The binder covers a patch of bacteriohemerythrin made up of one exposed helix and the loop leading into it, a surface that mixes hydrophobic and charged side chains. The binder is a helical miniprotein of 94 residues, and it meets this patch with its first and third helices.

Target sequence: MITWKEDFSVGVKEIDEQHRQLFTIAGRAYELLRNDLQTDKYDGIIEILEELKEYAIYHFKFEEDYMASINYGKFLSHKVLHDDFIEKVGGIDMRQLDDNQGQYLMGILEFVVKWIEGHILGQDKKYAGLE

Starting binder sequence: QDHFFDLKLLPKIIKLLRERAGEVAEKSKFKKKIERFIDEIEKRLLALGRKYEKFEKDADPDDPEDQKKSEEFTDQFDDLGSEAYKVILKYKNQ

A model of the two together, with the target as the first chain:
């Protein structure tokens, strides 16, 4: 149940499209995690999580350029939050196996999605004047 | 908290400003001036961080007055950082 919500919109077309894409990629990982009929699904899930990480890096760069273009006063604090998240995600060993690989990968996905949702609602709306 | 600055971000803000200053300084006739400027900005950010740390120790995050004071500190961090960033960019391609 990882879906775009109307209150995630910041009113900037390209950024809203990229936020939607983040949730689309996360949704693919979620659906594969829940697929009890697929064997060897964990490599596929890890590939999708790596795709999500790479897209987030691209998106953060785009968003930072946008914030700089409008002389957003909290740009540096916002960028530091992006860099901090990428560092945390980069330190996660997705292949740290035990008997609960599915639960482990679901935990990573939930952390990422919650962070993205909180970041959009708490930080991104501020540069668009919606907070 | 929306009203409270995360002091753990301060070293990261300083690191970011130094990286940007270094990139500009590598291509600038004013390398030493840029380096002196960022040294002074770091001193000011660290001094502000020490004032915030003292404030934060006794602050009540549910008290609206302390929330206002924390927001004033956050604005000062952001204003100083943004001003520094703009000054560094003035040296780009010079």
């Amino acid at each position: 149940m990882i879906t775009w919500k109307e209150d995630f919109s910041v009113g900037v077309k390209e950024i809203d499209e990229q936020h939607r894409q983040l949730f689309t990629i996360a949704g693919r990982a979620y659906e594969l995690l829940r697929n009890d009929l697929q064997t060897d699904k964990y490599d596929g899930i890890i590939e999708i999580l790596e795709e999500l990480k790479e897209y987030a890096i691209y998106h953060f760069k785009f968003e930072e350029d946008y914030m700089a273009s409008i002389n957003y006063g909290k740009f540096l604090s916002h960028k530091v939050l992006h860099d901090d998240f990428i560092e945390k995600v980069g330190g996660i060993d997705m292949r740290q196996l035990d008997d609960n690989q599915g639960q482990y990968l679901m935990g990573i996905l939930e952390f990422v999605v919650k962070w993205i949702e909180g970041h959009i609602l708490g930080q991104d709306k501020k540069y668009a004047g919606l907070e | 908290q929306d009203h409270f600055f995360d002091l753990k971000l301060l070293p990261k803000i300083i690191k970011l400003l130094r990286e940007r200053a270094g990139e500009v300084a590598e291509k600038s006739k004013f390398k030493k001036k840029i380096e002196r400027f960022i040294d002074e900005i770091e001193k000011r950010l660290l001094a502000l961080g020490r004032k915030y740390e003292k404030f934060e120790k006794d602050a009540d995050p549910d008290d609206p007055e302390d929330q206002k004071k924390s927001e004033e500190f956050t604005d000062q961090f952001d204003d100083l950082g943004s001003e520094a960033y703009k000054v560094i960019l003035k040296y780009k391609n010079q």

The patch runs from target N71 to K88, with the helix beginning at F75. Nothing here has been measured: all structures and effects on binding are a model's predictions. Each mutant is made from the best design so far, called the parent, and compared with it.

## Mutant 1: T74V

For the binder carrying T74V, predicted association with the target is disfavored relative to the parent. Binder T74, in helix 3, only grazes target K74. Valine replaces its hydroxyl with a methyl group, and the mutant cannot be placed reliably on the target. So faint a contact does not explain the loss. Threonine stays.

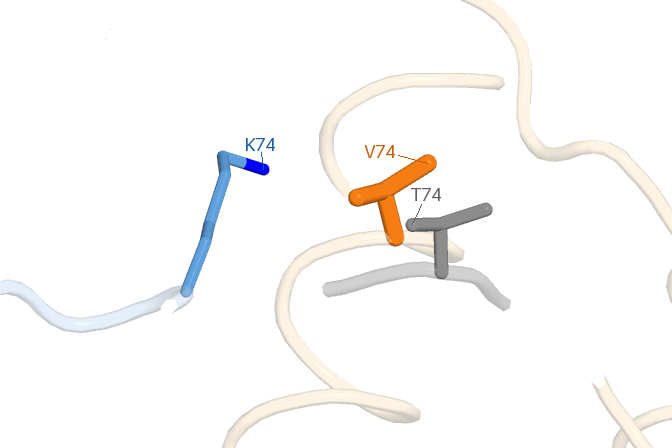
T74V near target K74, with the old side chain in gray, the new one in orange and the target in blue. These views use one predicted model apiece and draw its polar contacts as dashes; the discussion ignores those that don't recur across predictions.

## Mutant 2: Y85V

For the Y85V variant, computed affinity declines. Binder Y85 reaches from helix 3 to rest against target F75 and L76. The mutant has no dependable pose, but valine is probably too short to cover these hydrophobic residues as the ring does. Tyrosine is kept.

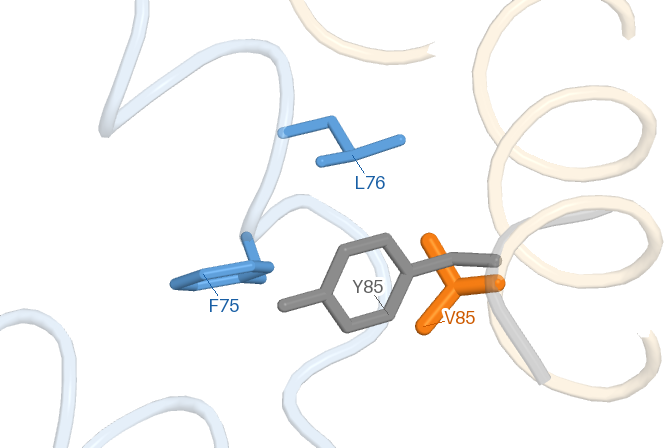
Y85V laid onto the parent's pose, beside target F75 and L76.

## Mutant 3: K12Y

The K12Y variant is predicted to be a worse binder than the parent. Binder K12, in helix 1, lies against target V80 and forms a salt bridge with target D84. With tyrosine, the binding arrangement is uncertain. A rigid ring may fit poorly where a flexible chain lay, and the mutation is dropped.

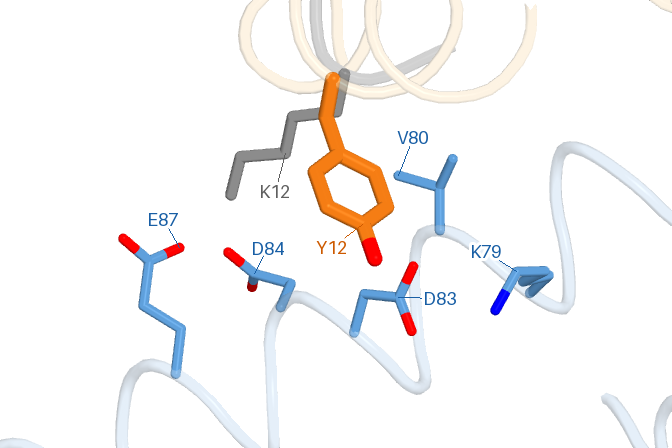
K12Y laid onto the parent's pose, with target K79, V80, D83, D84 and E87.

## Mutant 4: D78L

The sequence containing D78L is expected to bind more loosely. Binder D78, in helix 3, packs against target K74, pairs with its charge and hydrogen-bonds to target S77. Leucine can make neither polar interaction, a plausible cause, although the mutant gives no trustworthy pose to inspect. The starting design remains the parent.

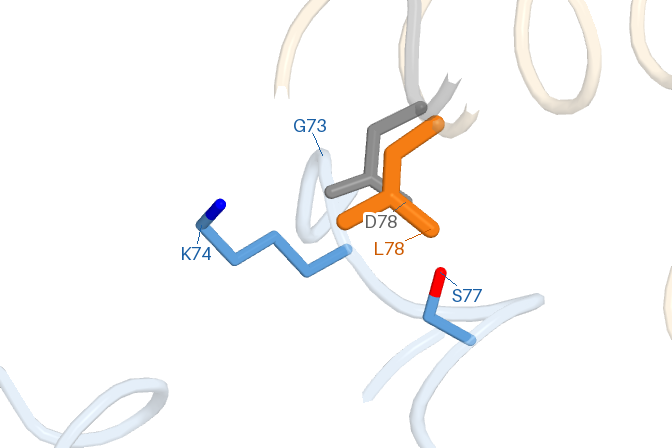
D78L laid onto the parent's pose, with target G73, K74 and S77.

## Mutant 5: I13L

With I13L, modelled association is strongly favored over the parent. Binder I13, in helix 1, only brushes target S77 and V80, whereas leucine settles against L76 and V80. Leucine branches farther from the backbone, which probably suits both this surface and its own helix. Elsewhere, binder L9 gains contact with target D84 and binder K12 pairs with target E87, while binder D75 loses its salt bridge to target K74. This mutant becomes the parent.

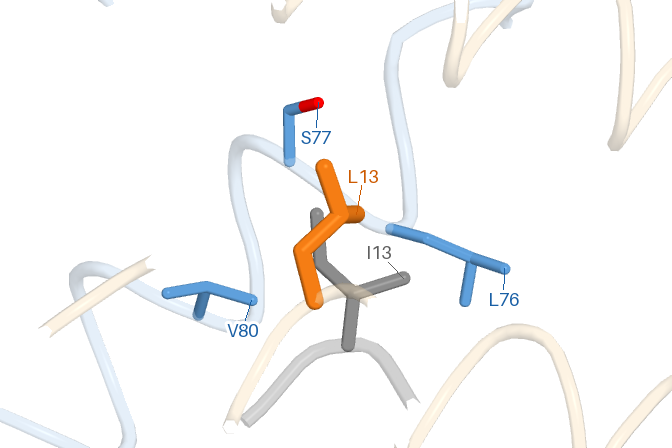
I13L with target L76, S77 and V80.

## Mutant 6: D75E

For the D75E variant, predicted affinity improves. Binder D75, in helix 3, has no lasting target contact in the parent, while glutamate forms a salt bridge with target K74. The charge is the same, so the benefit likely comes from the reach of an extra methylene. D75E is carried forward alongside I13L.

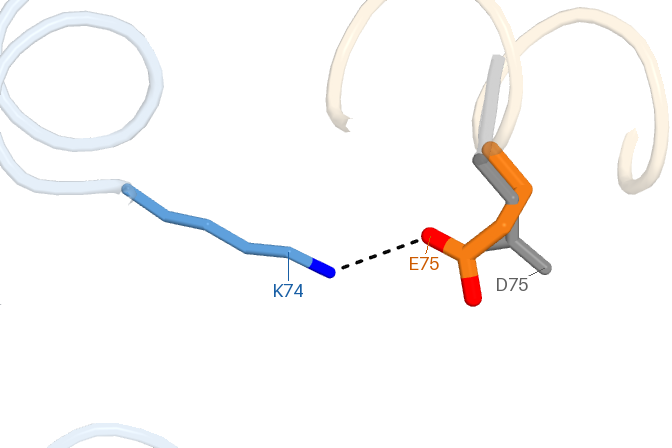
D75E with target K74.

## Mutant 7: D6L

The D6L variant is computed to be a worse binder than the parent. Binder D6 sits in a loop, close to the like charge of target D84. Leucine removes that apparent repulsion but finds no stable contact. Meanwhile, binder K12 gains a salt bridge to target D84, and binder Y85 loses contact with target G73. These mixed changes do not clearly explain the result. Aspartate stays.

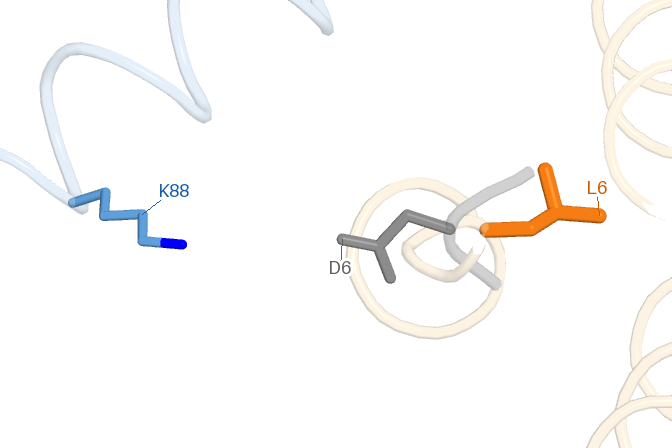
D6L with target K88.

## Mutant 8: K12T

The sequence containing K12T is predicted to bind more loosely. In this parent, binder K12 lies across target V80 and D84 and forms a salt bridge with E87. Threonine retains only the V80 contact, which suggests that it is too short to span this stretch of the target helix. Lysine is retained.

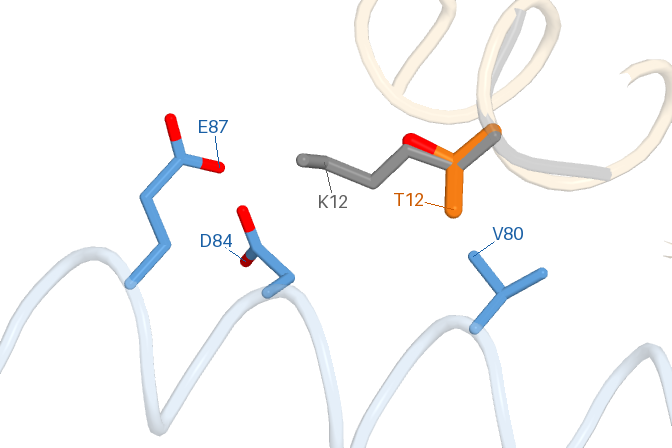
K12T with target V80, D84 and E87.

## Mutant 9: L13I

For the binder carrying L13I, computed association is strongly disfavored. This reversion removes the leucine that rests on target L76 and V80, and the model can no longer place the binder with confidence. The two residues are isomers, so shape is the likely cause. Leucine stays.

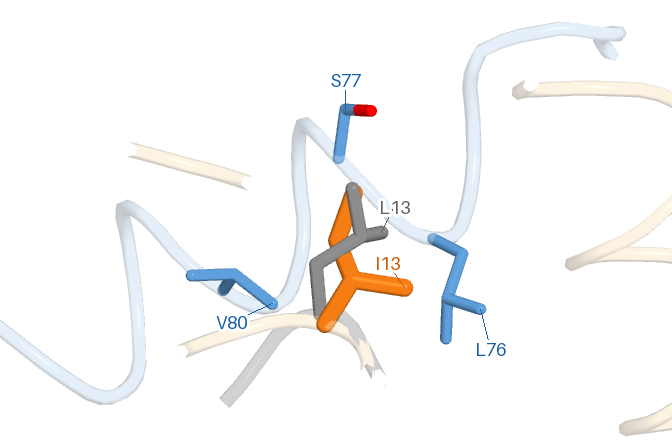
L13I with target L76, S77 and V80.

## Mutant 10: L16Y

For the L16Y variant, predicted affinity declines sharply. Binder L16, in helix 1, sits against target K79 and V80. No reliable pose emerges with tyrosine, so crowding by its larger ring is only a possible explanation. The parent is unchanged.

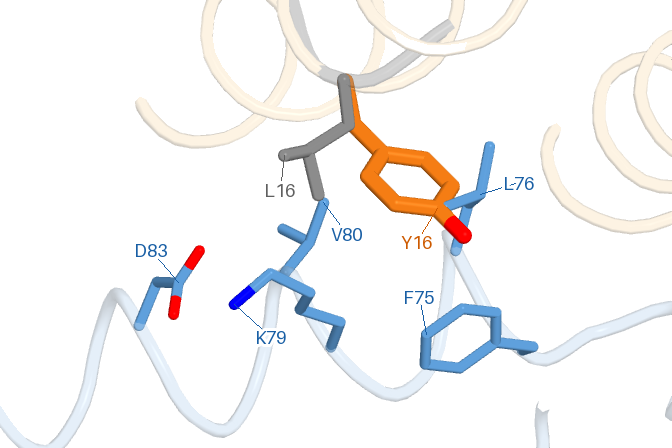
L16Y laid onto the parent's pose, with target F75, L76, K79, V80 and D83.

## Mutant 11: L13Y

The L13Y variant is modelled as a worse binder than the parent. Tyrosine keeps leucine's contacts with target L76 and V80 and adds S77, while binder D78 gains a salt bridge to target K74. The contacts alone do not account for the decline; perhaps the bulky, polar-tipped ring fits less comfortably despite touching more. Leucine is kept.

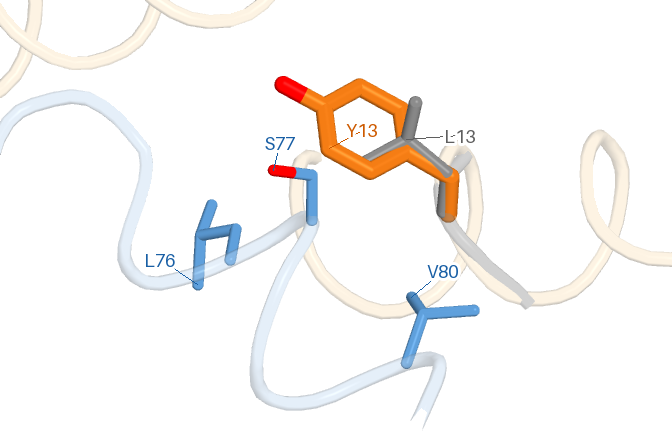
L13Y with target L76, S77 and V80.

## Mutant 12: S82E

The sequence containing S82E is expected to bind more tightly. Binder S82, in helix 3, touches target G73 and hydrogen-bonds to its backbone. Glutamate gives up that bond, but lies against target G73 and K74 and forms a salt bridge with the lysine. Binder D79 also pairs with target K74, and the added charge pairing plausibly outweighs the lost bond. S82E joins I13L and D75E in the parent.

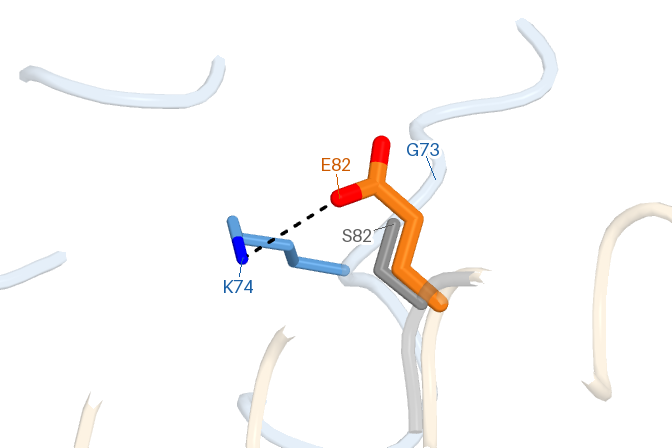
S82E with target G73 and K74.

## Mutant 13: K12M

With K12M, predicted association is on par with the parent. Methionine loses the salt bridge to target E87, but keeps contact with V80 and D84 and adds D83. Binder L16 also trades target V80 for L76. Taken with the tyrosine and threonine mutants, this suggests that a long, flexible chain matters more here than charge. With no gain, lysine stays.

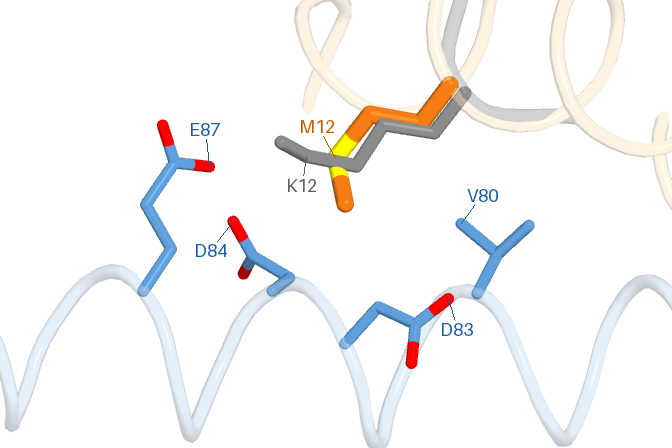
K12M with target V80, D83, D84 and E87.

## Mutant 14: R20K

For the R20K variant, computed affinity holds steady. Binder R20, in helix 1, leans on target L76, and lysine does the same, although binder D78 stops packing against target K74. Either residue's long hydrocarbon stem can presumably supply the L76 contact. The parent keeps arginine.

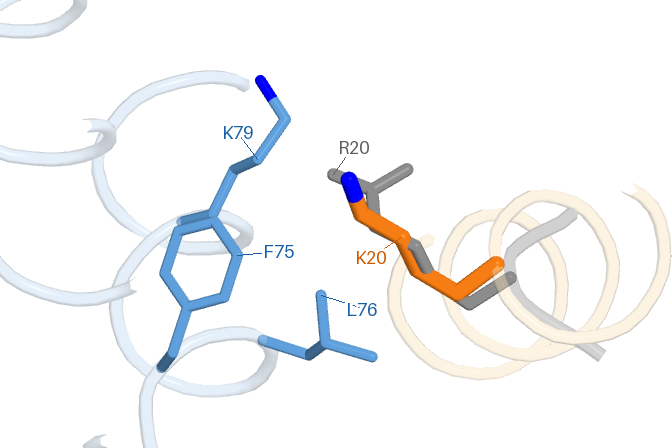
R20K with target F75, L76 and K79.

## Mutant 15: D78N

The D78N variant is predicted to be as good a binder as the parent. Asparagine loses the packing against target K74 but preserves the hydrogen bond to target S77. Leucine, which cannot make that bond, fared worse in an earlier parent, so hydrogen bonding may matter more here than charge. The mutation is not carried forward.

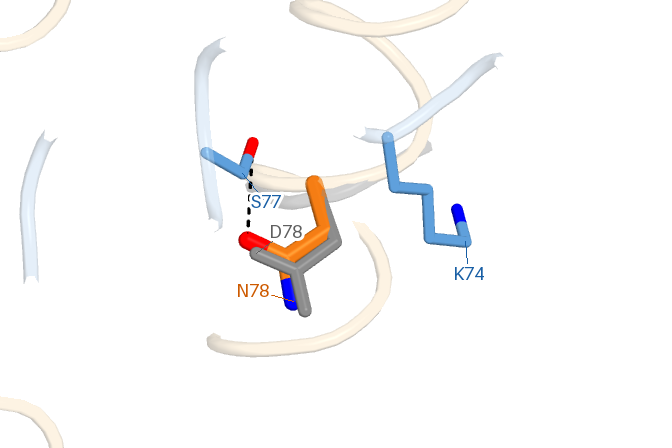
D78N with target K74 and S77.

## Mutant 16: L9N

The sequence containing L9N is expected to bind with unchanged tightness. Binder L9, in helix 1, contacts target V80 and D84, as does asparagine. Binder K12 gains a salt bridge to target D84 and binder L16 gains contact with target L76, while binder D78 loses its packing against target K74. This position seems not to require a hydrophobic side chain. The parent stands.

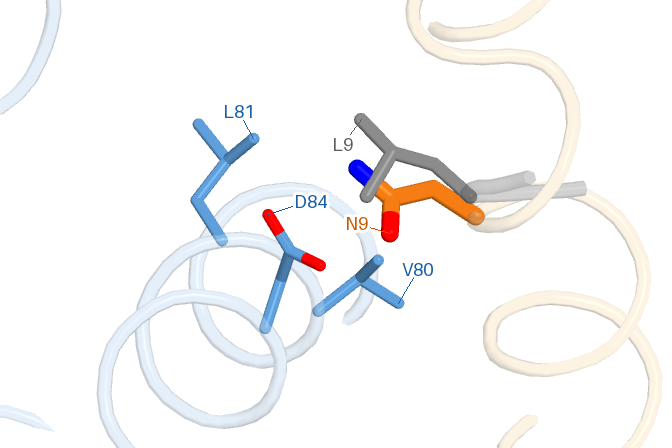
L9N with target V80, L81 and D84.

## What the target wants

The best design carries I13L, D75E and S82E. It is predicted to bind far better than the starting design, and its interface is modelled with confidence.

Final binder sequence: QDHFFDLKLLPKLIKLLRERAGEVAEKSKFKKKIERFIDEIEKRLLALGRKYEKFEKDADPDDPEDQKKSEEFTEQFDDLGEEAYKVILKYKNQ

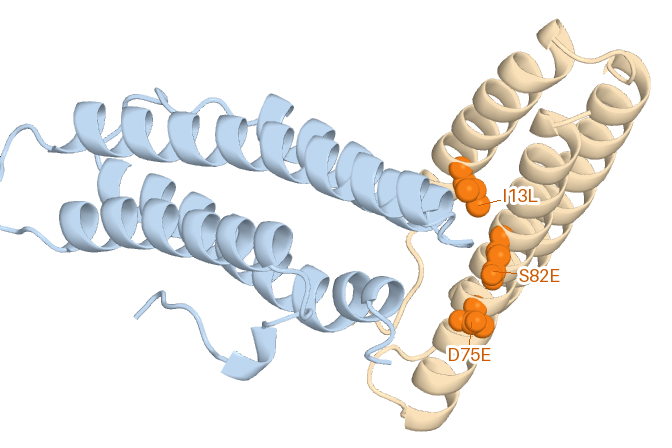
The final complex, with the target in pale blue, the binder in pale orange and the side chains changed by I13L, D75E and S82E as orange spheres.

Against the target helix, the predictions favor well-fitted hydrophobic side chains around L76 and V80. On the binder, that means leucine at 13 and 16, a long, flexible residue such as lysine or methionine at 12, and tyrosine at 85 to cover target F75 and L76. Toward the target loop, they favor acidic side chains long enough to reach target K74, with glutamate at binder positions 75 and 82. Aspartate or asparagine at binder position 78 supplies a hydrogen bond to target S77.

The binder tolerates asparagine at 9 and lysine at 20. The predictions argue against isoleucine at 13, tyrosine at 12, 13 or 16, short branched residues at 12 or 85, and hydrophobic replacements for binder D6, T74 or D78.